# Mutating a minibinder against a glutaredoxin domain-containing protein

The target surface in question combined helices bearing aromatic and charged side chains, a little strand, and loops rich in glycine and polar residues. It belonged to a glutaredoxin domain-containing protein from the Terrabacteria group, and the sequence used may represent just one domain.

Target sequence: MIKEIFVYTNPNCFFCNVQKKWMQENNMDFTEKNVLEEEYKEEFIKKNIQGTPYTEVVYTNNFTETILGFDKSKLEKFLQQVKEIQNNTDIKSGVLKYNKLKSDLINIVKQIDDCEKTEIPFYQDLAICYSKEIKRLSKSIEDIYDLKICHSDNN

Starting 64-residue binder: NEEEEEMTADELYADFEEEFRKNGLPLSDVSPYYPDFDDDGESGYSPRAIRLLKKIVRRRRRRR

This is the structural model for those sequences.
């Protein structure tokens, strides 16, 4: 699983600017290391990096894959992995929120049974709002991840 | 509206990849810039890469 992406760059490097633009346009987060800054110049030389752009893809186990030059095909492979990580994180967060809203709706319906008659319209309106939000969230999750959210939707 | 004429990275990449490929220079071989920290007078690109880059930049300026 990708943890971090670093790009060594140089202002005189045309394809550094093209690669940065490509990564930004694709929402592919990275940390720029401008080799004219002394810290990164020393790293560049110490690591025996030959040229820029030089991309380091660091995994959560600290394994590192590298790319010398702007290689769009290799970057597209890493972009797909980044998208999968982002989607999985969003799915987990969305499912947790979905389950909480369903639990809340059950409690709202129970309140209709126990509340004062003058309060019934309030709880009914609240249940409708929760039902609409649950349906909206379920559809958003399914649209993003091509997943079916089970059994709460009888339509 | 200062970004309306700015090319996307995909458009820039396609232009360069096609020109370099036509000349037998795969972009992966010519896209790296090799800095010489001790010499400030020379480009870090190959002479053929420099020629193709200048040609593409001039073409864009004239067509716009």
């Amino acid at each position: 699983m990708i943890k971090e992406i670093f790009v060594y760059t140089n202002p005189n490097c045309f394809f550094c600017n093209v690669q940065k633009k490509w990564m930004q346009e694709n929402n592919m987060d990275f940390t720029e290391k401008n080799v004219l800054e002394e810290e990164y110049k020393e790293e560049f030389i110490k690591k025996n990096i030959q040229g820029t752009p030089y991309t380091e893809v660091v995994y959560t186990n600290n394994f590192t894959e590298t790319i010398l030059g702007f290689d769009k095909s290799k970057l597209e492979k890493f972009l797909q992995q980044v998208k999968e990580i982002q989607n999985n994180t969003d799915i987990k967060s969305g499912v947790l929120k979905y389950n909480k809203l369903k639990s809340d709706l059950i409690n709202i319906v129970k309140q209709i049974d126990d509340c004062e008659k003058t309060e019934i319209p309030f709880y009914q309106d609240l249940a409708i709002c929760y039902s609409k939000e649950i349906k909206r969230l379920s559809k958003s999750i399914e649209d993003i991840y091509d997943l079916k959210i089970c059994h709460s939707d009888n339509n | 509206n200062e970004e309306e004429e700015e090319m996307t990275a995909d458009e820039l990449y396609a232009d360069f990849e096609e020109e370099f490929r036509k000349n037998g220079l795969p972009l992966s071989d010519v896209s790296p810039y090799y800095p010489d920290f001790d010499d400030d007078g020379e480009s870090g690109y190959s002479p053929r890469a420099i020629r193709l880059l200048k040609k593409i930049v001039r073409r864009r300026r004239r067509r716009r």

All structures and binding effects here were predicted, not measured. Each step mutated the parent, meaning the best design so far, and was compared with it. Residues belong to the binder unless marked as the target's.

## Step 1: Tyr13 to Asp, Tyr33 to Asn, Tyr45 to Ser

This combination ranked lower than the start. It replaced three aromatic rings with small polar groups, but neither design could be placed reliably on the target, so contacts offered no explanation.

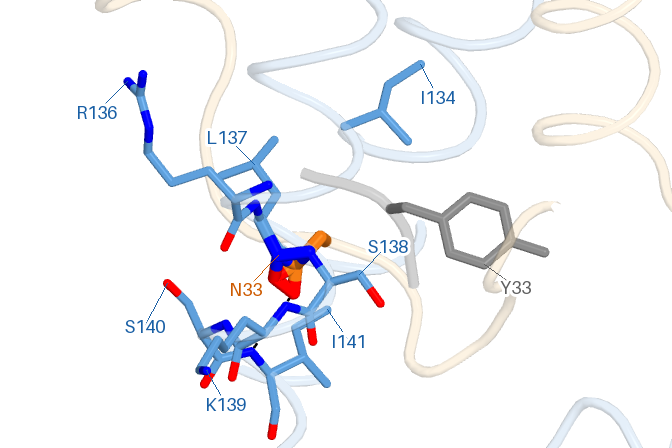
Tyr33 to Asn near target Arg136 and Leu137, with the parent overlaid on the new pose (old side chain gray, new orange, target blue). Each close-up shows one of several predicted models, with close polar atoms joined by dashes; the text follows the consensus of the predictions, so the two can differ.

## Step 2: Tyr13 to Phe

Phe at position 13 ranked worse. Only a hydroxyl was removed from the first helix, and the binder's placement remained too uncertain to say why that mattered.

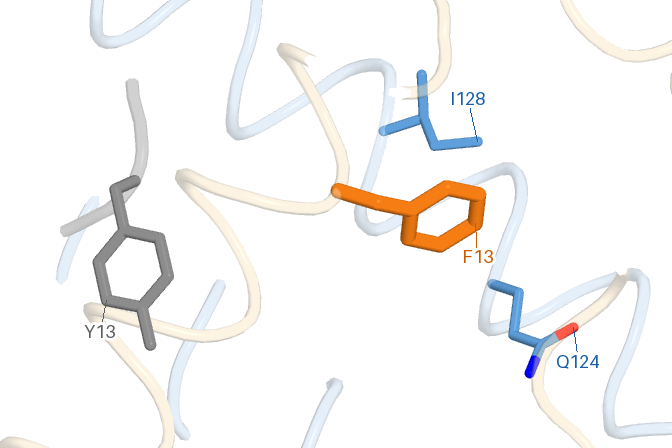
Tyr13 to Phe near target Gln124 and Ile128, with the parent overlaid on the new pose.

## Step 3: Asp10 to Val, Tyr33 to Arg, Tyr45 to Gly

These mutations were computed to be unfavorable. The first helix lost a negative charge and two loop positions lost their rings, again without a dependable complex to interpret.

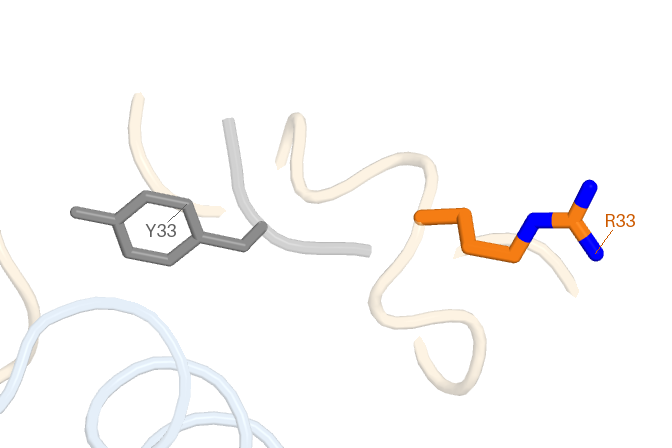
Tyr33 to Arg, with the parent overlaid on the new pose.

## Step 4: Ser31 to Asn

With Ser31 to Asn, the modelled interface improved greatly. The binder now had a defined position, in which loop residue Asn31 lay against target Phe15, Gly69 and Phe70 and hydrogen-bonded to the backbone of target Phe70.

Asn reaches farther than Ser, and its amide can both donate and accept hydrogen bonds. It plausibly anchored the loop to backbone that Ser could not reach. This design became the parent.

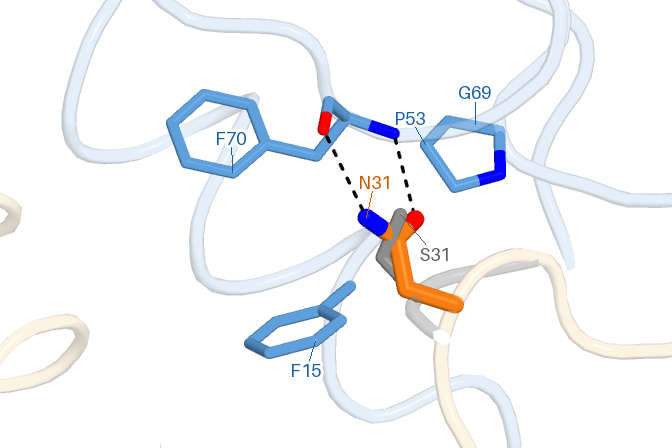
Ser31 to Asn among target Phe15, Pro53, Gly69 and Phe70.

## Step 5: Pro32 to Ile

Ile at position 32 ranked far lower. It kept the loop proline's contacts with target Gly51 and Leu68 and added target Gly69, which Asn31 stopped touching. Proline restricts the backbone, so its replacement may have unsettled the neighboring Asn31.

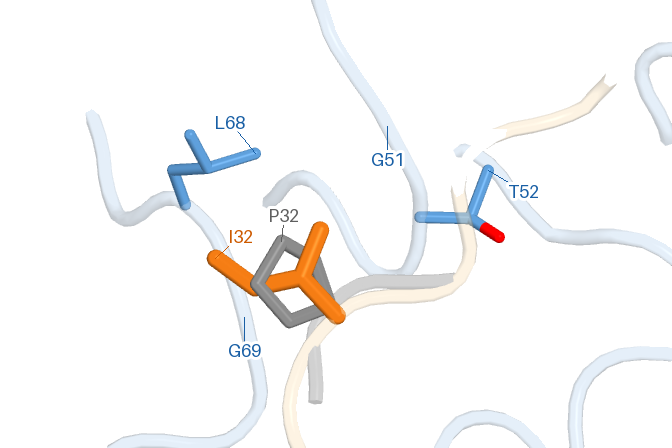
Pro32 to Ile beside target Gly51, Leu68 and Gly69.

## Step 6: Glu4 to Ile, Pro32 to Ile, Leu53 to Ile

Together, these were expected to reduce affinity. Position 4 had no lasting target contact either way, Ile32 again reached target Gly69, and position 53 stayed on target Phe14.

Elsewhere, Tyr13 and Val30 left target Phe15, Tyr13 met target Lys72, and Tyr45 gained packing against target Phe15 and a hydrogen bond to its backbone. The setback was smaller than with Ile32 alone, but neither added mutation could be singled out as the reason.

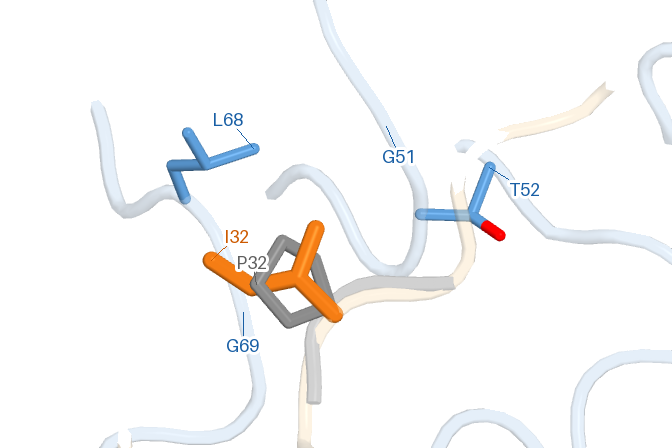
Pro32 to Ile with target Gly51, Thr52, Leu68 and Gly69.

## Step 7: Asn31 to Val

The Val31 variant ranked far worse and lost its defined placement. Val's branched hydrocarbon side chain cannot reproduce Asn's hydrogen bond to target Phe70, a likely cause.

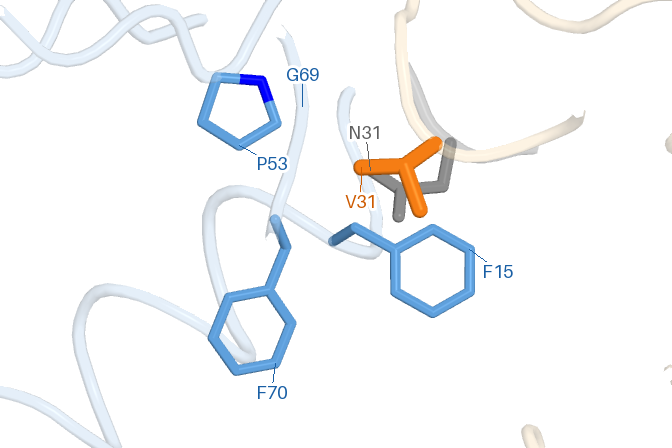
Asn31 to Val near target Phe15, Gly69 and Phe70.

## Step 8: Asn31 to Lys

Lys here was computed to be strongly unfavorable, and no trustworthy complex emerged. Although Lys can donate hydrogen bonds, its long, charged chain probably fitted poorly where Asn had met the target backbone.

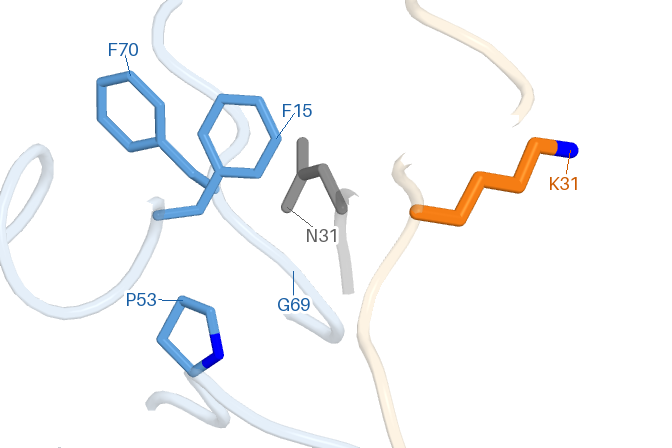
Asn31 to Lys near target Phe15, Gly69 and Phe70.

## Step 9: Asn31 to Tyr

The modelled interface deteriorated sharply with Tyr31, leaving the docking uncertain. A ring might seem suited to target Phe15 and Phe70, but Ser, Val, Lys and Tyr together suggested a need for both Asn's size and its polarity.

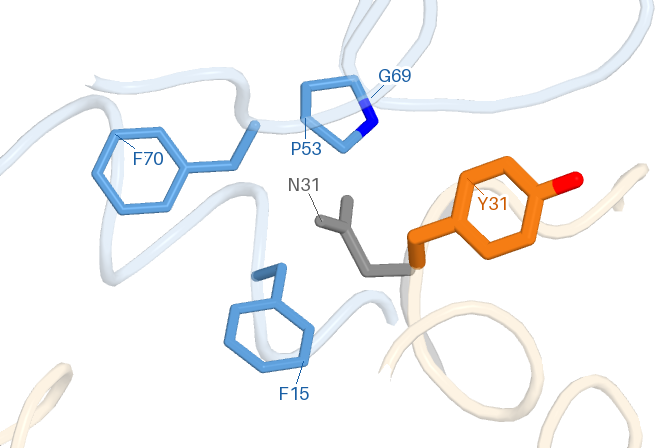
Asn31 to Tyr near target Phe15, Gly69 and Phe70.

## Step 10: Ala9 to Val

Ala9 to Val was expected to reduce affinity substantially. In the first helix, Ala9 had nestled against target Lys21 and Trp22, its backbone hydrogen-bonded to target Glu25. The variant had no reliable placement, perhaps because Val crowded this close approach and suits helices less well.

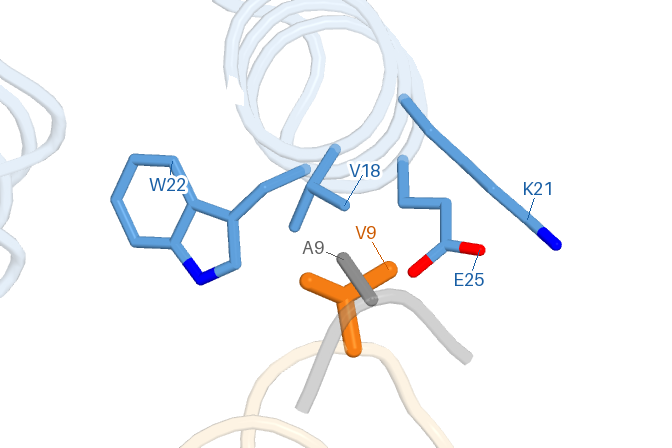
Ala9 to Val beside target Lys21, Trp22 and Glu25.

## Step 11: Met7 to Leu, Ala14 to Asp, Phe16 to Tyr

This trio ranked higher and was carried forward. Loop position 7 kept its backbone hydrogen bond to target Lys21, while helical position 14 had no persistent target contact before or after.

Phe16 had touched target Phe14 and Phe15, whereas Tyr16 touched target Phe15 and Val18. The ring may have sat better on this hydrophobic patch, though no variant isolated its contribution.

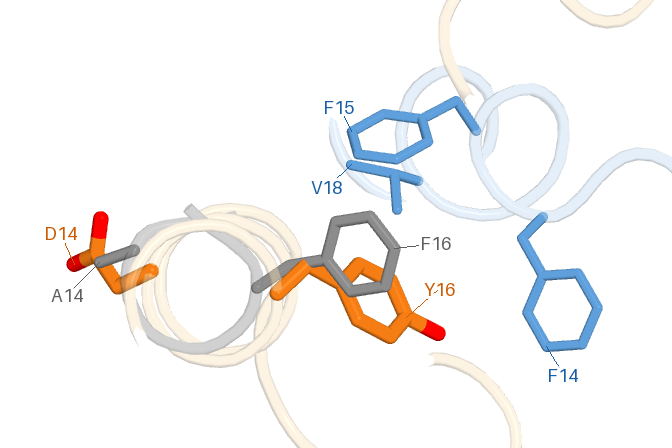
Phe16 to Tyr and Ala14 to Asp, with target Phe14, Phe15 and Val18.

## Step 12: Glu6 to Tyr, Tyr16 to Glu, Pro32 to Asn

The combination ranked much worse and could not be docked with confidence. Glu6 had lacked a stable partner, but Tyr16 had covered target Phe15 and Val18, and Pro32 target Gly51 and Leu68. Charge against a hydrophobic patch and a looser loop were both plausible costs.

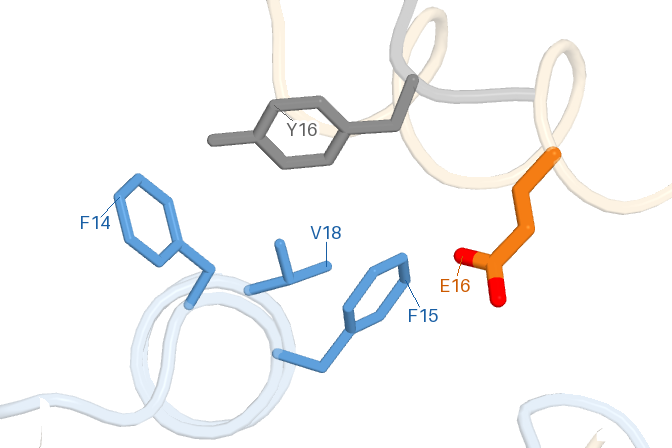
Tyr16 to Glu near target Phe14, Phe15 and Val18, overlaid on the parent's pose.

## Step 13: Leu53 to Ile

On its own, Leu53 to Ile was computed to be unfavorable. This second-helix position still touched target Phe14, but Ile50 no longer did. Moving the side chain's branch closer to the backbone may have disturbed their shared packing around that ring.

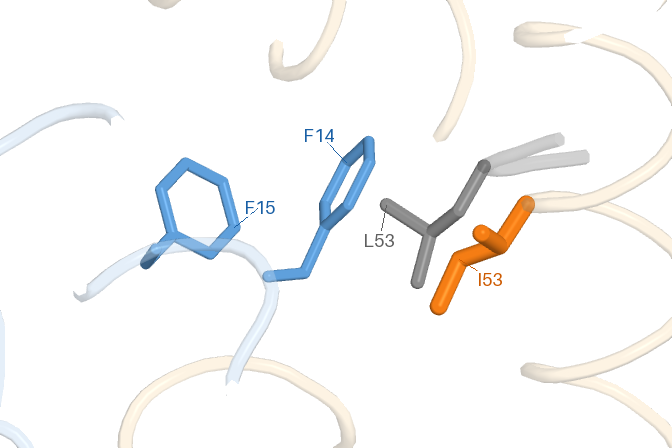
Leu53 to Ile beside target Phe14 and Phe15.

## Step 14: Thr8 to Ser, Tyr34 to Asp, Leu53 to Ile

With these mutations, the modelled interface deteriorated severely and the binder's position became unclear. Thr8 had only grazed target Lys21 and Glu25, while Tyr34 had rested on target Gln50. The drop exceeded that for Ile53 alone, implicating one or both loop mutations.

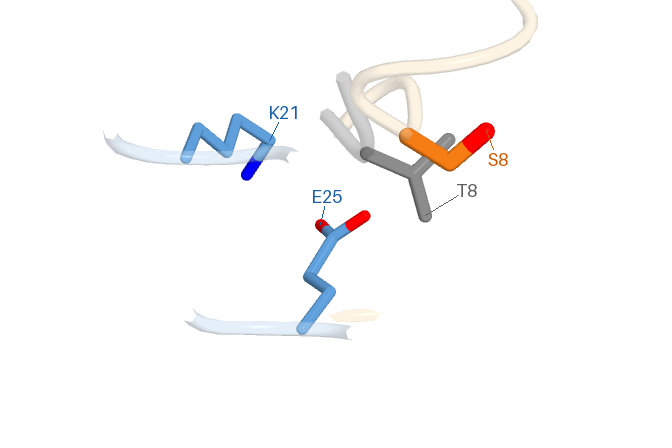
Thr8 to Ser near target Lys21 and Glu25.

## Step 15: Pro35 to Asn

Asn at position 35 ranked far lower, with no dependable docking. Pro35 had leaned on target Phe44, and a flexible, polar replacement probably sacrificed both nonpolar packing and loop rigidity.

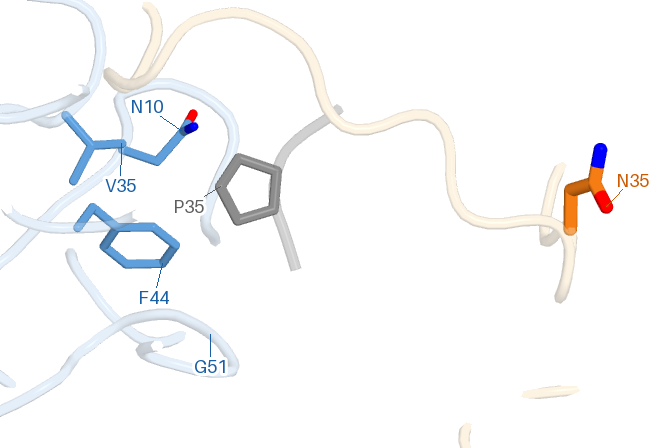
Pro35 to Asn near target Val35 and Phe44, overlaid on the parent's pose.

## Step 16: Glu4 to Ile

Glu4 to Ile was expected to enhance affinity and joined the parent. Neither side chain at this strand position consistently touched the target, so contacts did not explain the gain. An indirect effect on the very acidic N-terminal segment was one possibility.

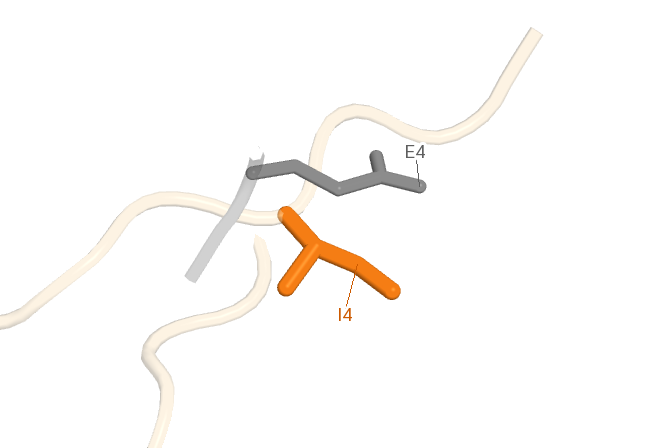
Glu4 to Ile, with no target residue close enough to show.

## Step 17: Asn31 to Met, Tyr45 to Phe, Ile50 to Arg

This set was computed to be highly unfavorable and gave no reliable complex. Met removed the amide that had bonded to target Phe70. Tyr45 had hydrogen-bonded to the backbone of target Asn12 and Phe14, which a Phe side chain cannot do. Arg brought charge where Ile50 had met target Phe14. Any of these could have contributed.

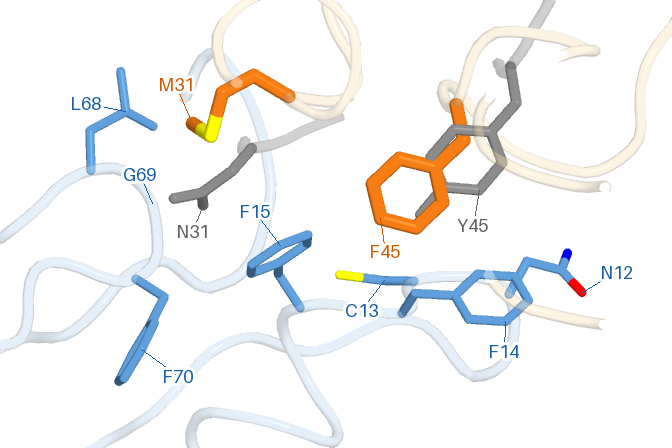
Asn31 to Met and Tyr45 to Phe near target Asn12, Phe14, Phe15 and Phe70, overlaid on the parent's pose.

## The resulting design

The best design came from step 16 and carried Glu4 to Ile, Met7 to Leu, Ala14 to Asp, Phe16 to Tyr and Ser31 to Asn. It ranked far higher than the start, with a confidently predicted interface.

Final sequence: NEEIEELTADELYDDYEEEFRKNGLPLSDVNPYYPDFDDDGESGYSPRAIRLLKKIVRRRRRRR

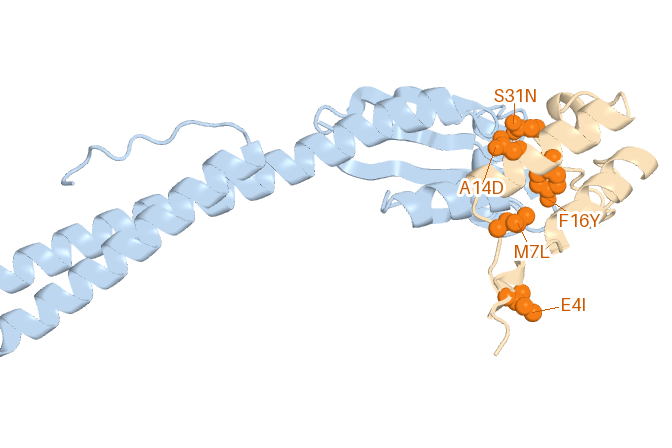
The final complex, with the target pale blue, the binder pale orange and mutated side chains as orange spheres.

## What this target wants from a binder

Most clearly, the predictions favored Asn31, a compact amide bonded to the backbone of target Phe70. They also favored keeping Pro32 and Pro35 in the same loop. Nearby, Tyr33 paired backbone to backbone with target Thr52, Tyr34 met target Gln50, and Phe37 covered target Val35, Lys41, Phe44 and Ile45, though none of these aromatics was tested alone.

The favored model covered the target's hydrophobic patch with rings and aliphatic side chains. Tyr13, Tyr16, Leu27 and Val30 surrounded target Phe15, while Tyr45, Ile50, Leu53 and Val57 enclosed target Phe14. Small Ala9 fitted beside target Trp22, and salt bridges joined Glu6 to target Lys21 and Asp10 to target Lys72. Away from the interface, Ile was preferred to Glu at position 4.

The predictions argued against Ser, Val, Lys or Tyr at position 31, replacing Pro32 or Pro35, and branching next to the backbone at positions 9 and 53. Swapping interface aromatics for acidic residues also looked risky, although that evidence came only from combined mutations.